The target is a bacterial GatB/YqeY family protein.

Target sequence: MSLKQQLKDDLKVAMREKNIVKRDSIRAINTMIKQIEVDERKDLNDADVIKLIQKGIKQREESIAQYKEAGRDELVEKEQGQIDVFNEYMPKQLNDEELEAGLKEIIAAVNAQSMKDIGKVMGQASKKFAGVADGKRINEMTKKILG

Starting minibinder sequence: DADRRFRRVAERYASALERHSPEAAESLRPLSERRRRRGRRQGVSPREGFRRLRALLLVVLENYADDLSPAHQ

Predicted structure:
């Protein structure tokens, strides 16, 4: 089943369940998909859809930063709720516990003992976690463990 | 020409949707506007314009089915 079909099916469920956050999130994804398909005269595949969802996440993260500066906490919560739904359709990312465990394995494997070893850890971690954890996040967790 | 006609038809549908779901109408309106990518795009064939309109309408009607109510449209 394609991601586009999954989104259509999930939209129907969200409508029946009156899950407004999920309904609005899926509507936004479907709108992005169709706009591109009309403009470029092509049929998007799953990889294309994942890229659009990731772009939607980045846009909402930027809006959250602006809303936080403006003190608009209700809008921050709304945007975060949509990001959480978008993430349901992304390739699975490591959670903090999984990332920490994986980093501790790397740290043991290269015998890292302090921050001066961070380069050795980051070299292996960037390869191992490519695509499933962001590099900034890897760096921050490594510093937490070694520091 | 055909691209301008397509945009006018898309806008007519958006206007018709407005009283039922302003959100559905606004979802449609960006596609009624001309978009520039890497230079000026001329019109499209009538066949391509119709294909775009059909694809757009099917998604909007599905996307907003709950707001648009089956009560007579």
């Amino acid at each position: 089943m394609s991601l586009k079909q999954q989104l259509k099916d999930d939209l129907k469920v969200a409508m029946r369940e009156k899950n407004i956050v999920k309904r609005d999130s899926i509507r936004a994804i479907n709108t992005m998909i169709k706009q591109i398909e009309v403009d470029e005269r092509k049929d998007l595949n799953d990889a294309d859809v994942i890229k659009l969802i990731q772009k939607g996440i980045k846009q909402r993260e930027e809006s959250i930063a602006q809303y936080k500066e403006a003190g608009r906490d209700e809008l921050v919560e709304k945007e975060q709720g949509q990001i959480d739904v978008f993430n349901e359709y992304m390739p699975k990312q490591l959670n903090d516990e999984e990332l920490e465990a994986g980093l501790k394995e790397i740290i043991a494997a290269v015998n890292a003992q302090s921050m001066k070893d961070i380069g050795k850890v980051m070299g292996q971690a960037s390869k191992k976690f490519a695509g499933v954890a962001d590099g900034k996040r890897i760096n921050e967790m490594t510093k937490k463990i070694l520091g | 020409d055909a691209d301008r006609r397509f945009r006018r038809v898309a806008e007519r549908y958006a206007s018709a949707l407005e009283r039922h779901s302003p959100e559905a109408a606004e979802s449609l309106r960006p596609l009624s506007e001309r978009r520039r990518r890497r230079g000026r795009r001329q019109g499209v064939s009538p066949r391509e314009g119709f294909r775009r309109l059909r694809a757009l309408l099917l998604v909007v009607l599905e996307n907003y089915a709950d707001d648009l109510s089956p009560a007579h449209q």

No experiment stands behind the structures or binding outcomes here; all are computed predictions.

Are the binder changes L31Q, R35A and S69F, taken together, good or bad for predicted binding? Bad. L31 and R35 in helix 2 and S69 in a loop have no steady hold on the target, yet the variant cannot be placed on it reliably. The contacts do not explain this, and no single change can be blamed.

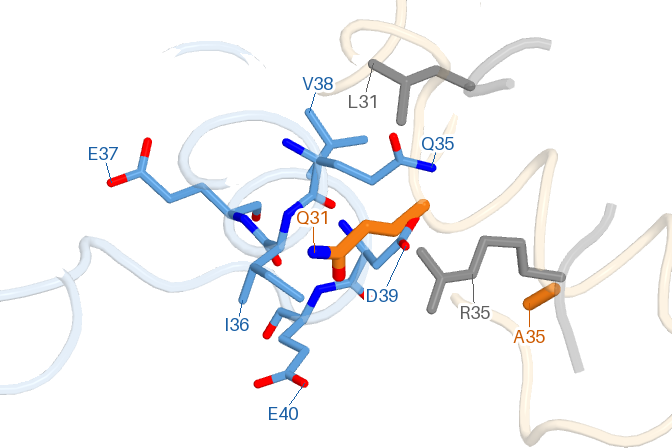
L31Q and R35A are overlaid on the earlier pose near target Q35 to E40, with old side chains gray, new ones orange and target residues blue. Throughout, dashed lines are the polar contacts of just the one model drawn; only those that persist from model to model count as bonds in the text.

Is N63H likely to reinforce the interaction? No, it likely undermines it. Binder N63, in helix 3, rests against target R27 and hydrogen bonds to R27, N30 and T31. With histidine, no dependable binding arrangement emerges. The larger ring probably cannot reproduce the bonding geometry of the small amide.

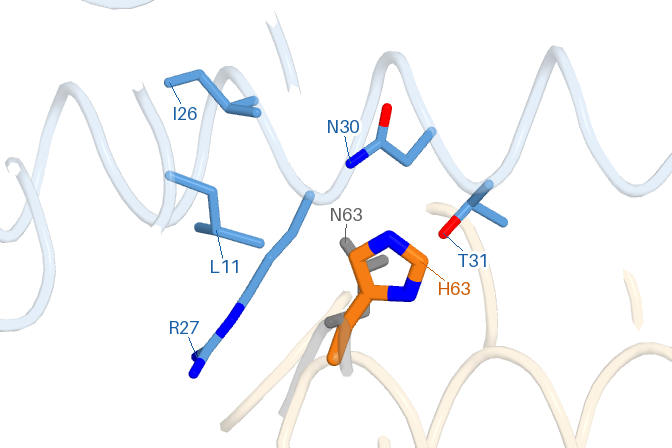
N63H is shown with target R27, N30 and T31.

After Y64Q, does predicted binding go down? Yes, it goes down. Binder Y64, in helix 3, lies against target R27, while the glutamine variant has an uncertain placement. An aromatic ring offers arginine a broad, flat surface that a flexible amide may not replace.

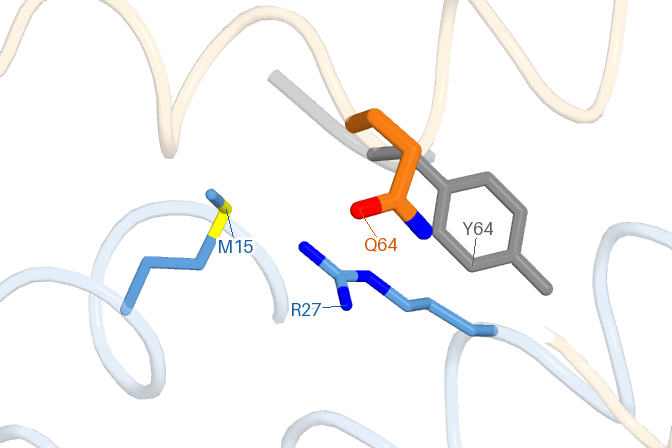
Y64Q is shown with target M15 and R27.

Does A55G raise predicted binding? It doesn't; binding is about flat. Binder A55, in helix 3, only grazes target K34, and glycine makes no lasting contact. The methyl group seems to contribute little, and the parent sequence keeps its alanine.

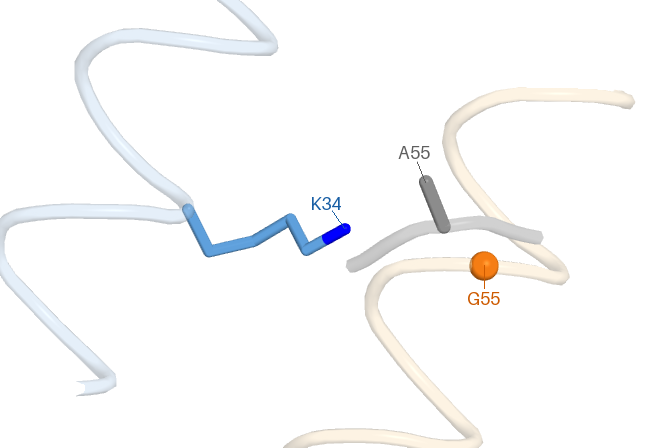
A55G is shown beside target K34.

What does A55Y do to the modelled strength of the complex? It weakens it. Alanine's light touch on target K34 gives way to a complex with no clear arrangement. Since glycine is tolerated here, the trouble may be the bulk of the tyrosine ring.

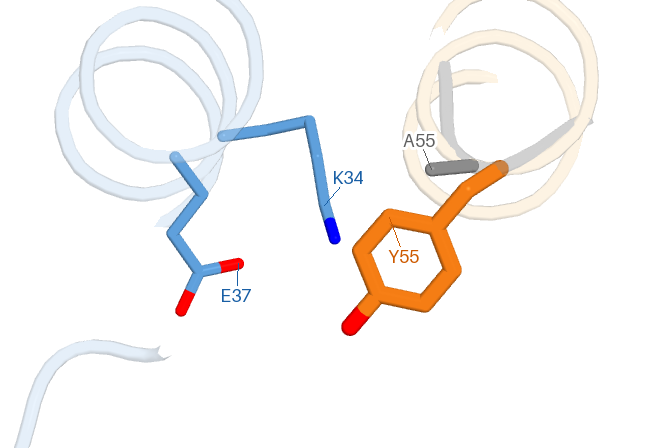
A55Y is overlaid on the earlier pose near target K34 and E37.

Is A65V good or bad for computed binding? Bad. Binder A65, in helix 3, sits against target M15, and the valine variant finds no convincing fit. Methionine usually welcomes a nonpolar neighbor, but branched valine may crowd this spot, and it suits a helix less well than alanine.

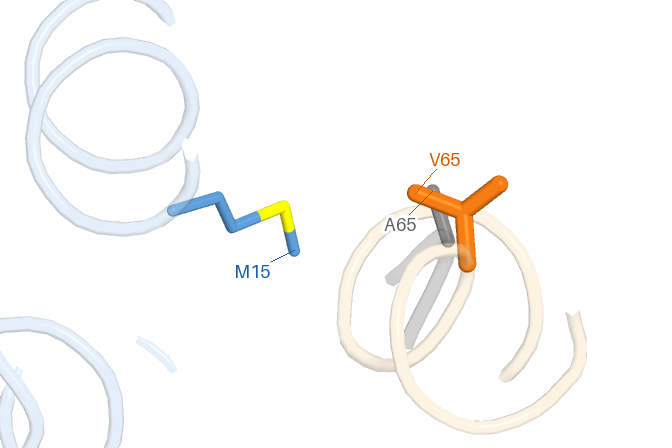
A65V is shown beside target M15.

Is the interaction likely to be reinforced by E48Q? No, it is likely undermined. Binder E48, in helix 3, leans on target R41 and forms a salt bridge with it. Glutamine has nearly the same shape but no charge, and it leaves the binder's position in doubt, which suggests that the charge matters.

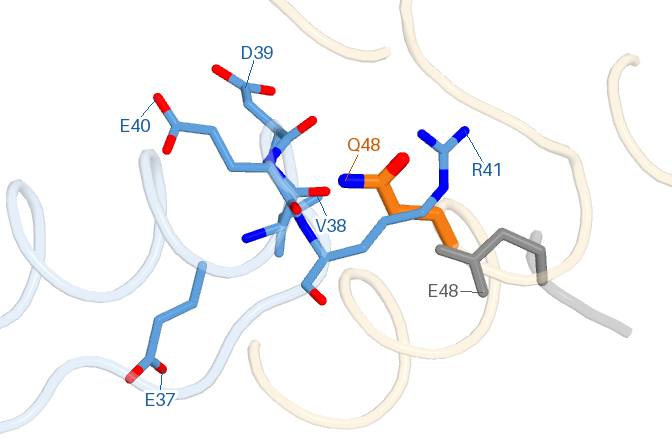
E48Q is overlaid on the earlier pose near target E37 to R41.

After R35S, does predicted binding fall? No, it rises greatly, and this variant becomes the parent sequence. Binder R35, in helix 2, has no steady contact, and serine merely brushes target Q35. The gains are nearby: binder L31 now meets target T31, and binder R38 settles against target D39 with a salt bridge. Two salt bridges are lost, from binder D66 to target R23 and from binder D67 to target R27. Removing the long arginine plausibly lets helix 2 approach the target. The earlier R35A also shortens it, but two accompanying changes obscure its effect.

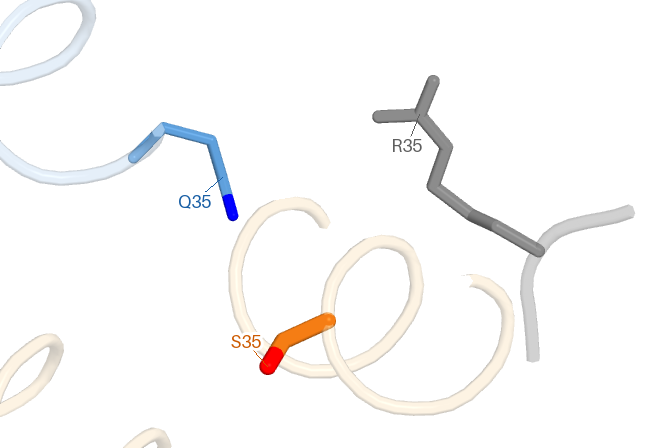
R35S is shown near target Q35, with the old binder overlaid on the new pose.

Does Q42R raise expected binding? It doesn't; it lowers it sharply. Binder Q42, in helix 2, has no regular partner on the target, yet the arginine variant lacks a trustworthy placement. No lost contact at this position accounts for the drop.

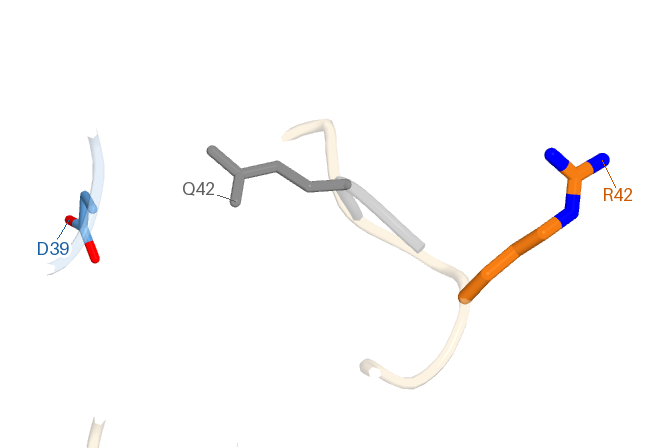
Q42R is overlaid on the earlier pose near target D39.

What does A55E do to the predicted strength of the complex? It strengthens it, and the change joins R35S in the parent sequence. Where alanine only skims target K34 and V38, glutamate forms a salt bridge with K34 and rests on V38. Its reach and negative charge appear to outweigh the losses at binder R51, which gives up a hydrogen bond to the target V38 backbone and contact with target R41.

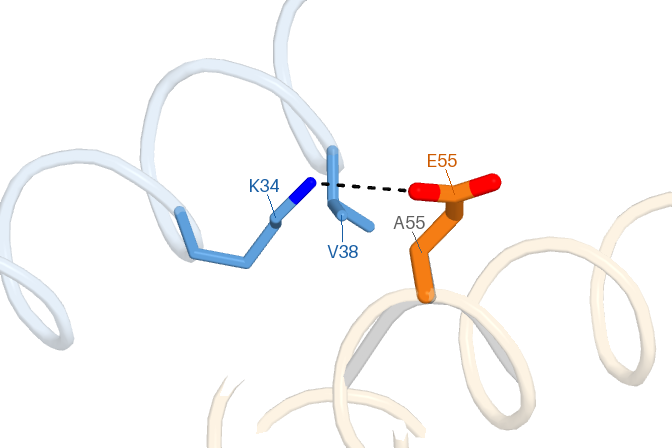
A55E is shown with target K34 and V38.

Is G39A good or bad for modelled binding? Neither, so it is not kept. Binder position 39, in helix 2, makes no steady target contact as glycine or as alanine. Binder E62 loses its contact with target K8, apparently at little cost.

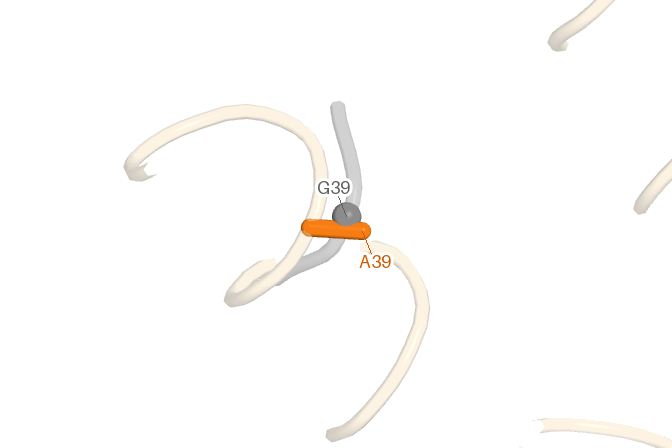
G39A is shown with no target residue close enough to draw.

Are Q42R, R52M and N63L together likely to reinforce the interaction? No, they likely undermine it severely. In the parent sequence, Q42 lightly touches target D39, R52 in helix 3 lies against target V38 and D39, and N63 bonds to target R27, N30 and T31. The variant has no reliable placement. Leucine cannot make asparagine's side-chain hydrogen bonds, but Q42R has already done harm alone, so this step cannot apportion the blame.

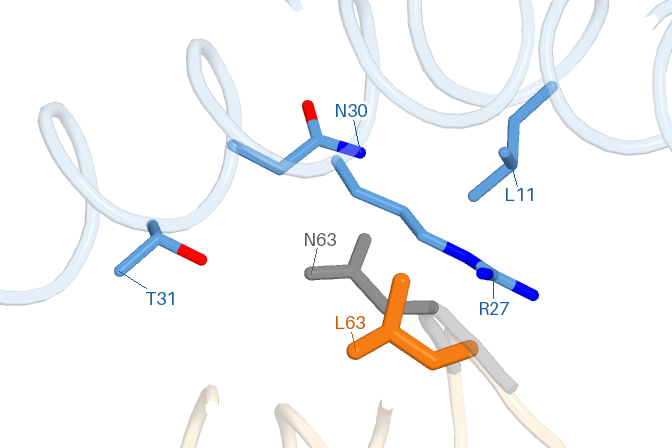
N63L is overlaid on the earlier pose near target R27, N30 and T31.

After R52Q, V59I and Y64F, does computed binding go down? Yes, a long way. All three binder positions lie in helix 3: R52 contacts target V38 and D39, V59 contacts target N30 and K34, and Y64 contacts target R27. With the changes, the arrangement of the complex becomes uncertain. The lost charge, the added bulk or the missing hydroxyl could each matter, and this step does not separate them.

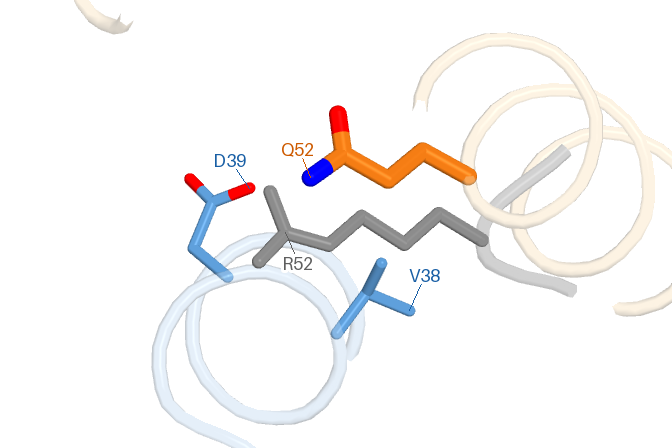
R52Q is shown with target V38 and D39.

Does E48D raise predicted binding? It doesn't; it lowers it greatly. Aspartate keeps the charge but is one carbon shorter, and the salt bridge to target R41 dwindles to a faint touch. Binder L31 and R52 lose contact with target T31 and V38, respectively, and binder E55 loses its bridge to target K34. New contacts, binder L56 against target K34 and a bridge from binder E62 to target K8, do not compensate. Taken with E48Q, this suggests that position 48 needs both charge and reach.

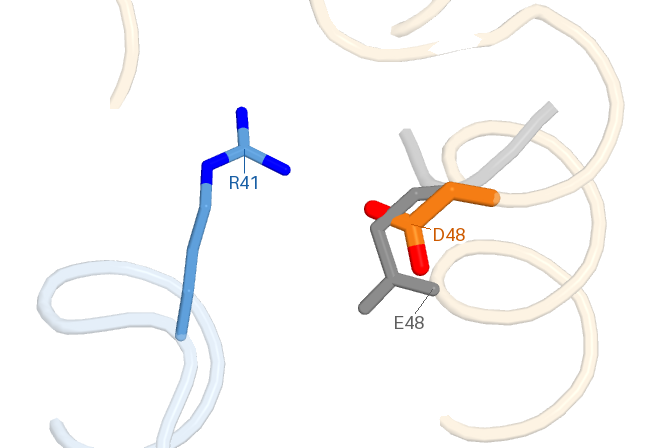
E48D is shown near target R41, with the old binder overlaid on the new pose.

What does L31Q alone do to the modelled strength of the complex? It weakens it greatly. Binder L31 now nestles against target T31 and Q35, and the glutamine variant cannot be positioned with confidence. In this parent sequence, helix 2 may depend on leucine's nonpolar contact.

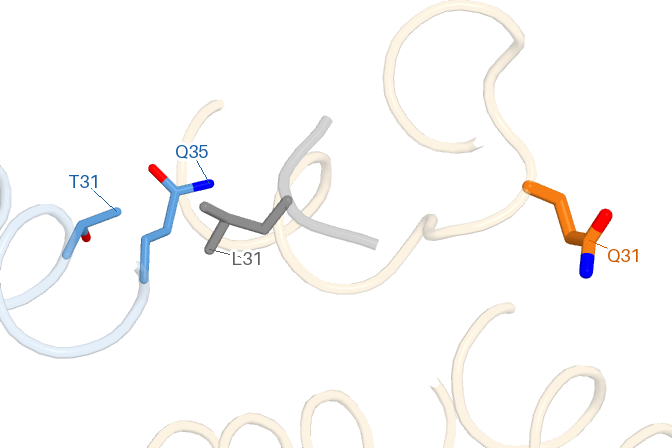
L31Q is overlaid on the earlier pose near target T31 and Q35.

Are L31Q, R38I and V59S together good or bad for predicted binding? Good, and all three enter the parent sequence. Binder Q31 lies against target T31 and Q35, as leucine does before the change. Binder I38 keeps contact with target D39 without arginine's salt bridge, and binder S59 stays against target K34 but no longer N30. Binder R34 also loses contact with target Q35, and binder E55 loses its bridge to target K34 and its close fit on V38.

These contacts do not explain the gain, and neither R38I nor V59S can be credited alone. Still, the step shows that a change predicted to be very harmful by itself can belong to a better combination.

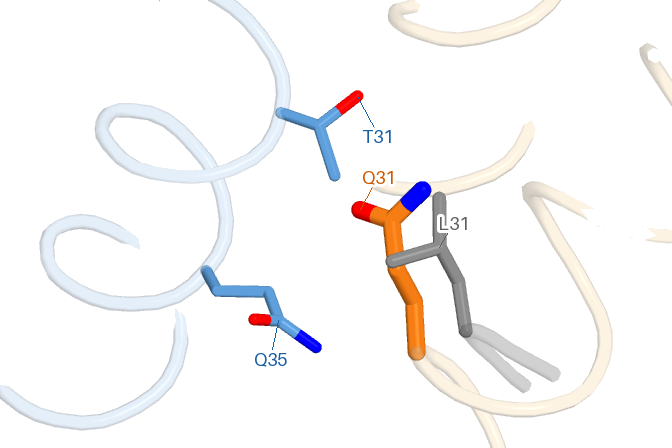
L31Q is shown with target T31 and Q35.

Is Q42R likely to reinforce the interaction in this new parent sequence? No, it likely undermines it badly. Binder Q42 now hydrogen bonds to the backbone of target D39, and arginine leaves no well-defined complex. Losing that bond cannot be the whole reason, since Q42R also hurts when the bond is absent. Another long, positive side chain may be hard to fit into this arginine-rich stretch.

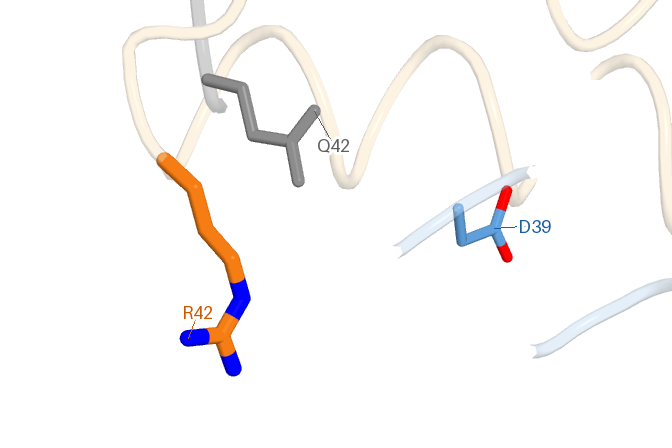
Q42R is overlaid on the earlier pose beside target D39.

After E55K, does expected binding drop? Yes, steeply. Binder E55 now only brushes target K34 and V38, yet the lysine variant has no secure placement. Lysine would put a positive charge next to target K34, so repulsion is a reasonable inference. Even a lightly engaged position can be sensitive to charge.

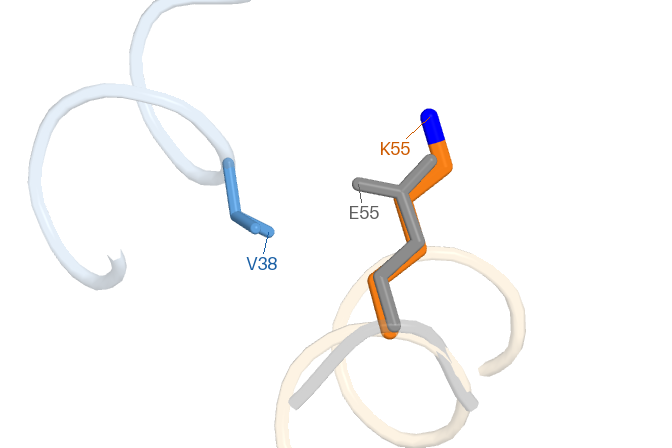
E55K is shown beside target V38.

Do Q42R, R54G and P70G together raise computed binding? They don't; they lower it greatly. Binder position 42 loses its hydrogen bond to target D39, while position 54 in helix 3 and position 70 in a loop have no steady contact before or after. The binder shifts: its E23 meets target A28, T31 and M32, its Q31 leaves target T31 and Q35, and its I38 leaves target D39. Q42R is a likely contributor, though the glycines may also loosen the backbone.

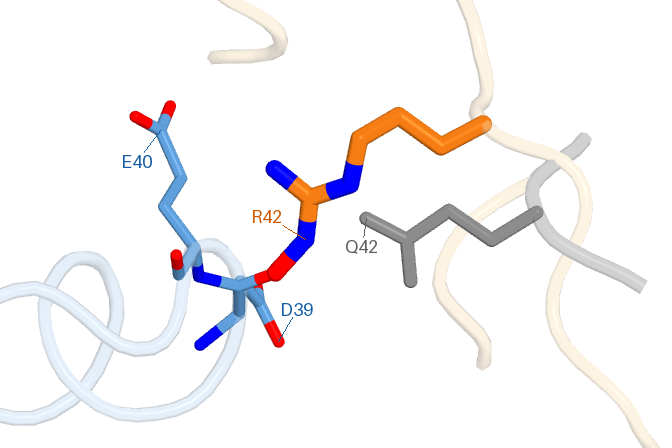
Q42R is shown near target D39 and E40, with the old binder overlaid on the new pose.

The best design overall carries L31Q, R35S, R38I, A55E and V59S. It is predicted to bind far better than the starting design, and its interface is modelled with confidence.

Final sequence: DADRRFRRVAERYASALERHSPEAAESLRPQSERSRRIGRRQGVSPREGFRRLRELLLSVLENYADDLSPAHQ

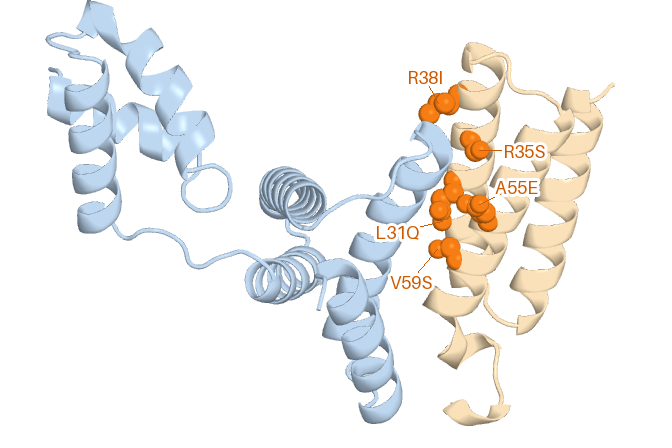
The whole final complex is shown with the target pale blue, the binder pale orange and the side chains that differ from the start as orange spheres.

For this target, the predictions favor a binder whose helix 3 presents acidic side chains at both ends. Binder E48 needs glutamate's length and charge to pair with target R41. At the other end, the final design has binder D66 bridging to target R23 and R27, and binder D67 to R27. Nearby, the favored binder residues are a small hydrogen-bonding amide at N63 for target R27, N30 and T31, an aromatic ring at Y64 against R27, and a small side chain at A65. In the middle, binder R52 and L56 cover target V38, and binder S59 meets target K34.

On helix 2, the predictions favor small serine over arginine at binder position 35. Binder Q31 lies against target T31 and Q35, while binder R34, I38 and Q42 gather around target D39. Glutamine at binder position 31 is favored only in company with I38 and S59. The binder changes that the predictions advise against are arginine at 42, a shorter or neutral residue at 48, lysine or a bulky ring at 55, histidine at 63, glutamine at 64 and valine at 65.